Scientist: The target is bacterial small ribosomal subunit protein uS15.

Target sequence: MLKKEEKEQIIKLAQMHEKDTGSSGVQFLLLTAKINSLEDHVKKHKKDKQTQRTLLKLYAKRRKLRKYLIENYPEIYTKIRELL

Starting binder: SSENEELIREEIRELRALLRKVERKERVLKRMLRALMASEEEDDDDDDDDDEPPSFAQMQARKLIIKLMILDIIKKELEAELEMAEEILEIFRQ

The two are predicted to dock like this:
């Protein structure tokens, strides 16, 4: 029968096996923060076409990353979104 | 710009496609849960199971409920992002 400390250690190791998905989650969070900032800017500066183009590039990048997370790791995706 | 407008319209189309995929998976899981719950109701022995461990069917139902909660969160987030994208489209059109 596993002790509590051994059980927690196994859980921690399982989390480390998902290190690649954790990195993708951090990237998603950073990208979302940048997008939110640019959305606020575009609402204030509606004629700033360069910022509009930058926002669109970030939308496409986030869409690809979101699709990867939802299709492969939906539970991690929802936990990451709680941090927003 | 008509180029920026077309690009945001493409984003909206992709968000809608992803939302449809999530909704389809949600409908499948709801049907599975209904079927599982219907078979559980046919078992009417309930007089001695306060301390009994959950059955295989109960464990499967709990897993489906958790998956449905996750899908609902994803669905609501995609709906909110779609609303924002439509708002941005209107800004680009001006």
């Amino acid at each position: 029968m596993l002790k509590k400390e051994e059980k927690e250690q196994i859980i921690k190791l399982a989390q480390m096996h998902e290190k690649d998905t954790g990195s993708s989650g951090v990237q998603f969070l950073l990208l979302t923060a940048k997008i939110n900032s640019l959305e606020d800017h575009v609402k204030k500066h509606k004629k700033d076409k360069q910022t509009q183009r930058t926002l669109l590039k970030l939308y496409a990048k986030r869409r690809k990353l979101r699709k990867y997370l939802i299709e492969n790791y939906p539970e991690i995706y929802t936990k990451i979104r709680e941090l927003l | 710009s008509s180029e920026n407008e077309e690009l945001i319209r493409e984003e909206i189309r992709e968000l809608r496609a992803l939302l449809r995929k999530v909704e389809r998976k949600e409908r499948v899981l709801k049907r599975m849960l209904r079927a599982l719950m219907a078979s559980e109701e046919e078992d009417d022995d309930d007089d001695d199971d306060d301390d009994e461990p959950p059955s295989f069917a109960q464990m499967q139902a709990r897993k489906l409920i958790i998956k449905l909660m996750i899908l609902d969160i994803i669905k609501k987030e995609l709906e909110a992002e779609l609303e924002m994208a439509e708002e941005i489209l209107e800004i680009f059109r001006q």

Colleague: All structures and binding outcomes here are a model's predictions, not measurements.

Scientist: What do I8M and E81L do to the binder?

Colleague: Predicted binding is much weaker, with no reliable placement on the target. In the starting design's first helix, I8 lies against target L56 and Y59; in its second, E81 forms salt bridges with target R62 and R66. Either substitution could be responsible.

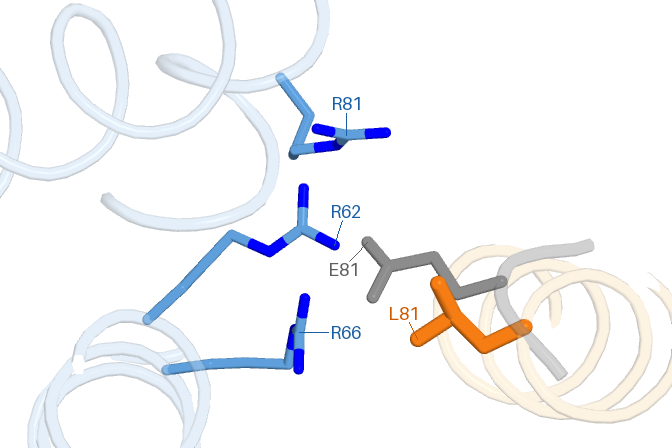
E81L near target R62 and R66, with the old side chain gray, the new orange and target residues blue. Each close-up shows one of several predicted models, with close polar atoms joined by dashes; the text goes by what most predictions agree on, which may be fewer bonds.

Scientist: And E11M with I70K?

Colleague: The pair is predicted to be very damaging, leaving the pose uncertain. Methionine cannot keep binder E11's salt bridge to target R63, and lysine puts a charge where binder I70 meets the nonpolar ring of target P74.

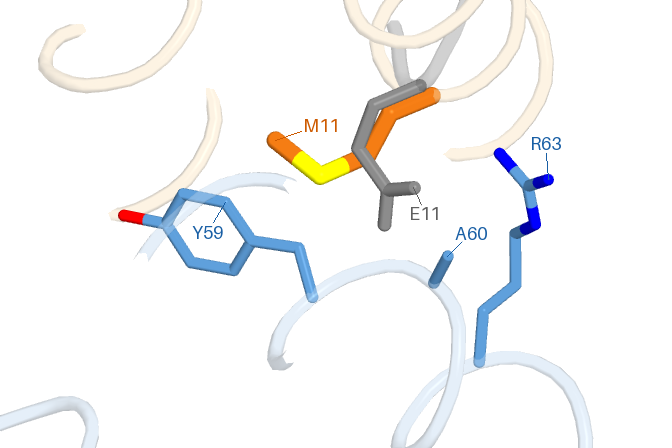
E11M beside target Y59 and R63.

Scientist: How about E14Q, I88V and I91E?

Colleague: Predicted binding is sharply reduced, without a dependable pose. Binder E14 touches target R63, I88 touches target L55, and I91 rests on target V42, K43 and K46. Shortening one hydrophobic side chain and charging another may undermine the second helix's grip.

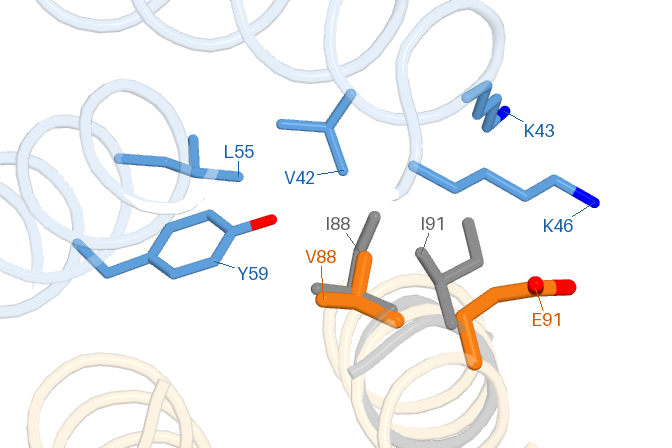
I91E and I88V near target V42, K43, K46 and L55.

Scientist: Suppose I8L accompanies E81L?

Colleague: That is far inferior by the score, with no settled pose. Leucine branches differently from isoleucine and may fit target L56 and Y59 poorly, but the simultaneous E81L prevents separating their effects.

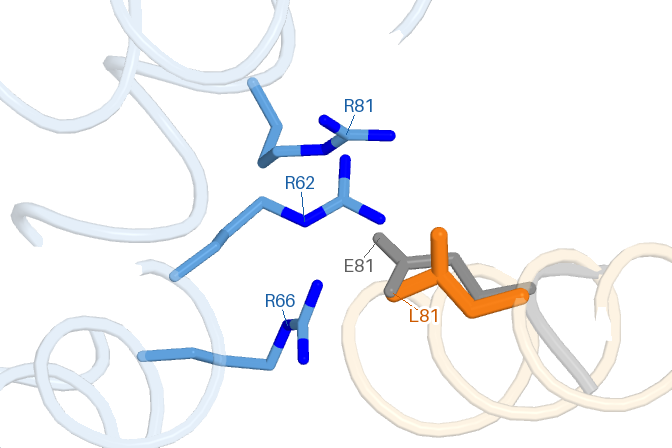
E81L beside target R62 and R66.

Scientist: What about E11K with I74V?

Colleague: Predicted binding is much weaker, and the placement is unclear. Lysine at binder position 11 could repel target R63, which glutamate attracts. Valine also trims binder I74, which sits against target I70 and Y77.

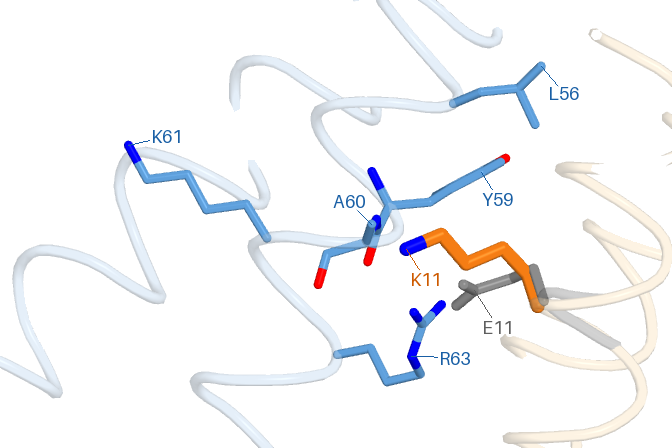
E11K near target Y59 and R63.

Scientist: And E14D, L15V and E81Y?

Colleague: Predicted binding is greatly reduced. Aspartate shortens the binder's reach toward target R63, tyrosine replaces the acid facing target R62 and R66, and binder L15 has no lasting target contact to lose. Without a trustworthy pose, the cause stays open.

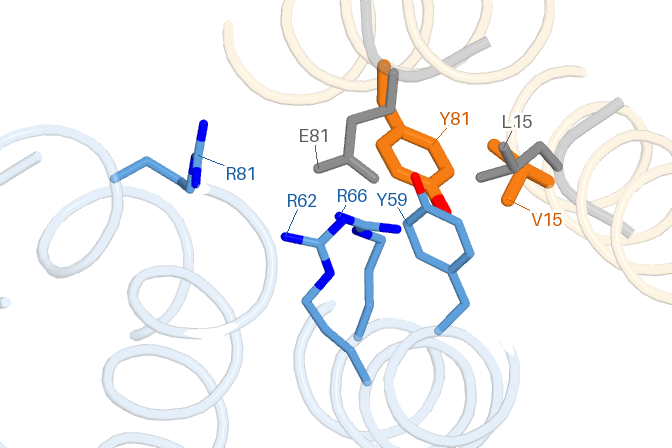
E81Y and L15V with target Y59, R62 and R66.

Scientist: What happens with E11W, I74V and E81D?

Colleague: This variant is far inferior by the score and has no clear pose. Two binder side chains shrink, while bulky tryptophan takes E11's place against target Y59. Losing the salt bridge to target R63 is again a plausible cause.

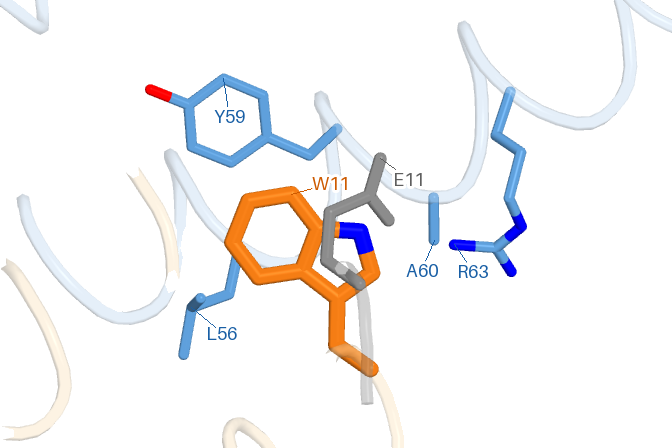
E11W beside target Y59 and R63.

Scientist: How does E81L fare with I88M?

Colleague: Predicted binding is improved, making this the running best. Where binder I88 meets only target L55, flexible M88 also reaches target V42 and K43. Binder L81 gives up the salt bridges and just grazes target R62 and R66. I infer that broader hydrophobic contact helps, and that the I8 substitutions probably hurt the earlier E81L variants.

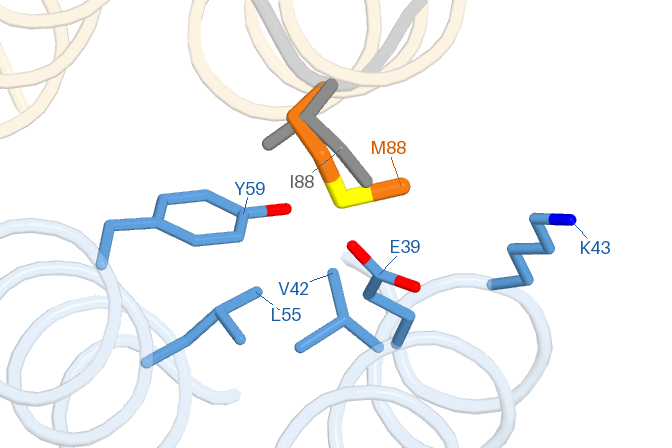
I88M among target V42, K43 and L55.

Scientist: On that running best, what about E11M and E77M?

Colleague: Predicted binding is far weaker, with no credible pose. Binder E11 can no longer pair with target R63. Methionine also cannot reproduce binder E77's salt bridge to target R81, and poorly replaces its hydrogen bond to target Y77.

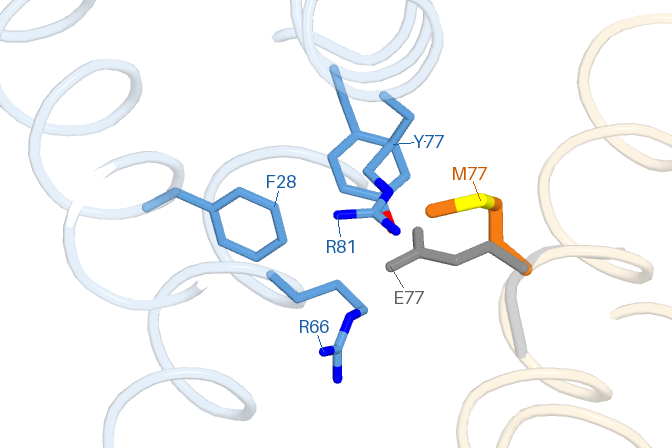
E77M near target Y77 and R81.

Scientist: And E3Y, L78W and F92L?

Colleague: Together they are predicted to be highly damaging, and the pose is unresolved. Tyrosine removes binder E3's salt bridge to target R53, tryptophan adds bulk where binder L78 brushes target R66, and leucine replaces the ring against target Q52 and L56. None is isolated.

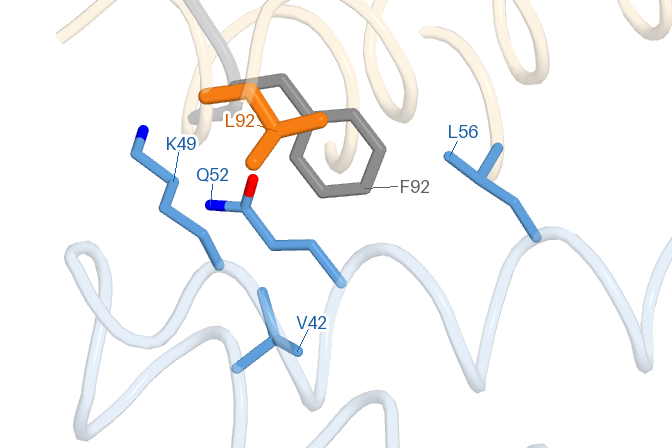
F92L beside target Q52 and L56.

Scientist: What comes of E77D with I91R?

Colleague: Predicted binding is greatly reduced. Binder D77 keeps the bonds to target Y77 and R81, but R91 loses isoleucine's hold on target V42, K43 and K46. Repulsion from those lysines is a likely explanation. Elsewhere, binder I8 leaves target Y59 and M84 leaves target E39, while new contacts, including binder K21's salt bridge to target E71, apparently fail to compensate.

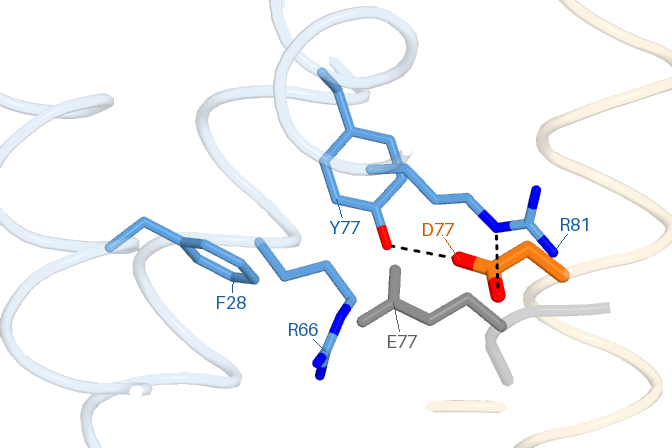
E77D near target Y77 and R81.

Scientist: How about E14D, E77R and Q94L?

Colleague: By the score it is far inferior, with no convincing placement. Arginine at binder position 77 would face target R81, plausibly turning attraction into repulsion. Binder E14, against target R63, also shortens, and Q94, which has a backbone hydrogen bond with target K47, becomes nonpolar.

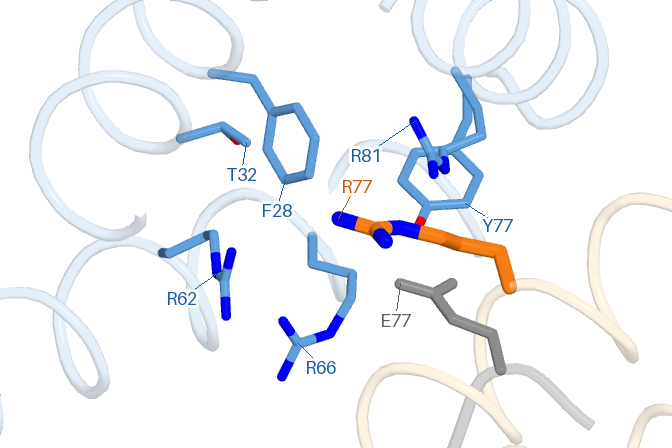
E77R with target R66, Y77 and R81.

Scientist: And S55A, I74V and F92I?

Colleague: Predicted binding is stronger, so all three enter the running best. Binder V74 retains target I70 and Y77, I92 retains target Q52 and L56, and position 55 stays off the interface, where alanine may favor the helix. Binder E77 gains target R66, N4 gains target R53, and M88 trades target L55 for Y59, though I91 loses target V42. These shifts don't single out a cause.

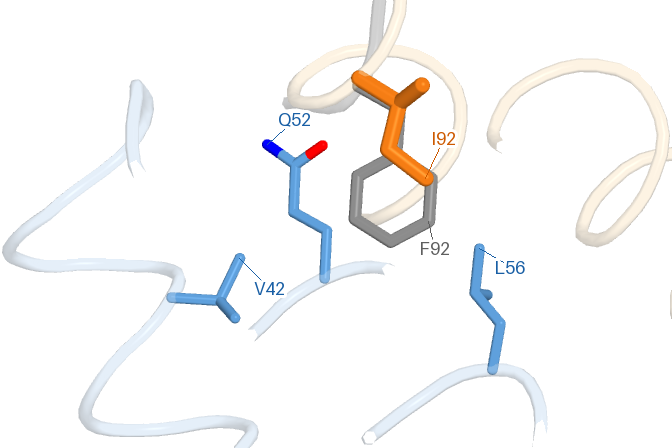
F92I near target V42, Q52 and L56.

Scientist: What do N4S, E14Q and E77K do?

Colleague: They are predicted to be severely damaging, leaving no firm pose. Serine may be too short for binder N4's hydrogen bonds to target Q52 and the K49 backbone. Glutamine removes a negative charge beside target R63, and lysine reverses the one pairing with target R66 and R81.

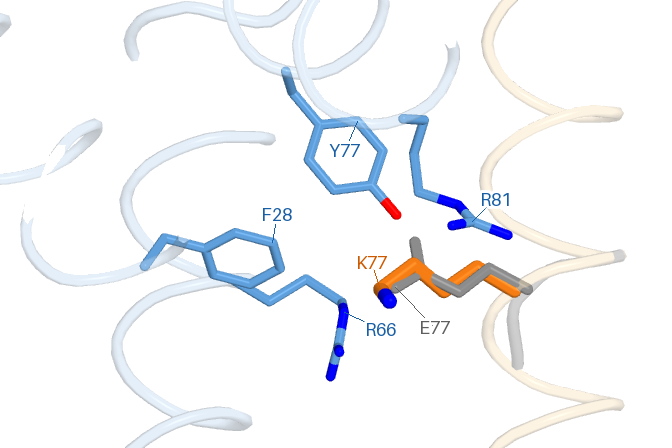
E77K near target R66, Y77 and R81.

Scientist: And L18M with E77D?

Colleague: This variant is superior by the score and becomes the running best. Binder L18 touches target R63, whereas the longer M18 extends to target K67 too, which may help. Binder D77 loses target R66 but keeps its bonds to target Y77 and R81. Meanwhile binder L81 settles against target R66, and M88 returns to target L55, leaving K43 and Y59. E77D's presence here points to I91R as the earlier liability.

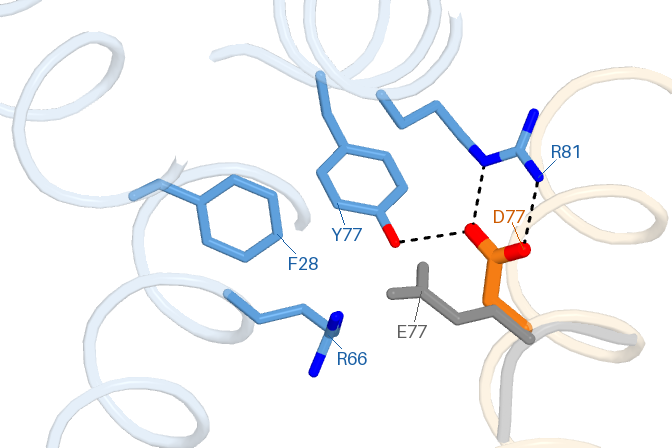
E77D beside target R66, Y77 and R81.

Scientist: What about I73V, L81F and E87R?

Colleague: Predicted binding is weaker. Binder F81 adds target R62 to its contact with R66, and M88 regains target K43 and Y59. However, binder V73 keeps only target T78, losing R81, and R87 puts a positive charge near target K43, which glutamate only skims. Those costs may outweigh the added packing.

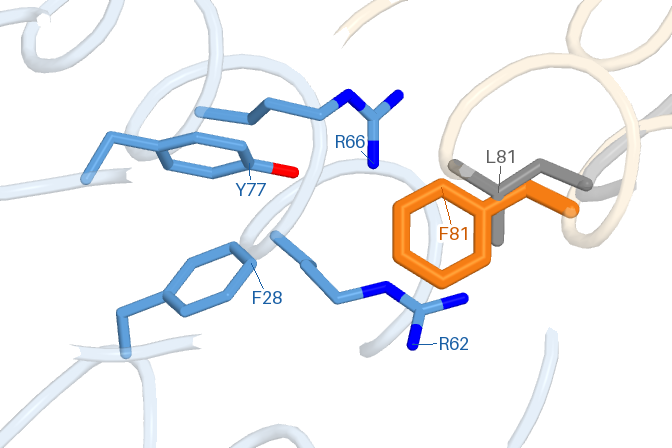
L81F near target R62 and R66.

Scientist: Which design is best overall?

Colleague: The one carrying L18M, S55A, I74V, E77D, E81L, I88M and F92I. Its predicted binding is much stronger than the starting design's, with a confidently modelled interface.

Final binder: SSENEELIREEIRELRAMLRKVERKERVLKRMLRALMASEEEDDDDDDDDDEPPAFAQMQARKLIIKLMILDIVKKDLEALLEMAEEMLEIIRQ

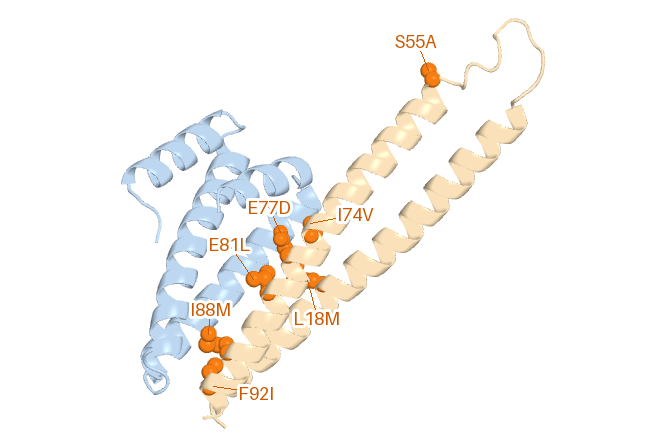
The final complex, with the target pale blue, the binder pale orange and side chains differing from the start as orange spheres.

Scientist: So what does this target want from a binder?

Colleague: The predictions favor hydrophobic contacts along two helices, with acids facing particular target arginines. On the binder's first helix, they favor I8 against target L56 and Y59, glutamate at 3 and 11 for target R53 and R63, hydrogen bonding from N4, and methionine at 18.

On the second, they favor an acid at 77 for target Y77 and R81, and branched nonpolar residues at 70, 73 and 74 against the target's surface from I70 to R81. Binder M84, M88, I91 and I92 cover the patch around target V42, K43, L55 and L56. Not every target arginine needs an acid, since leucine serves at binder position 81.

They disfavor replacing binder I8 or E11, charging position 91, and putting positive residues at 77 or 87. Because the substitutions come in groups, each preference remains an inference.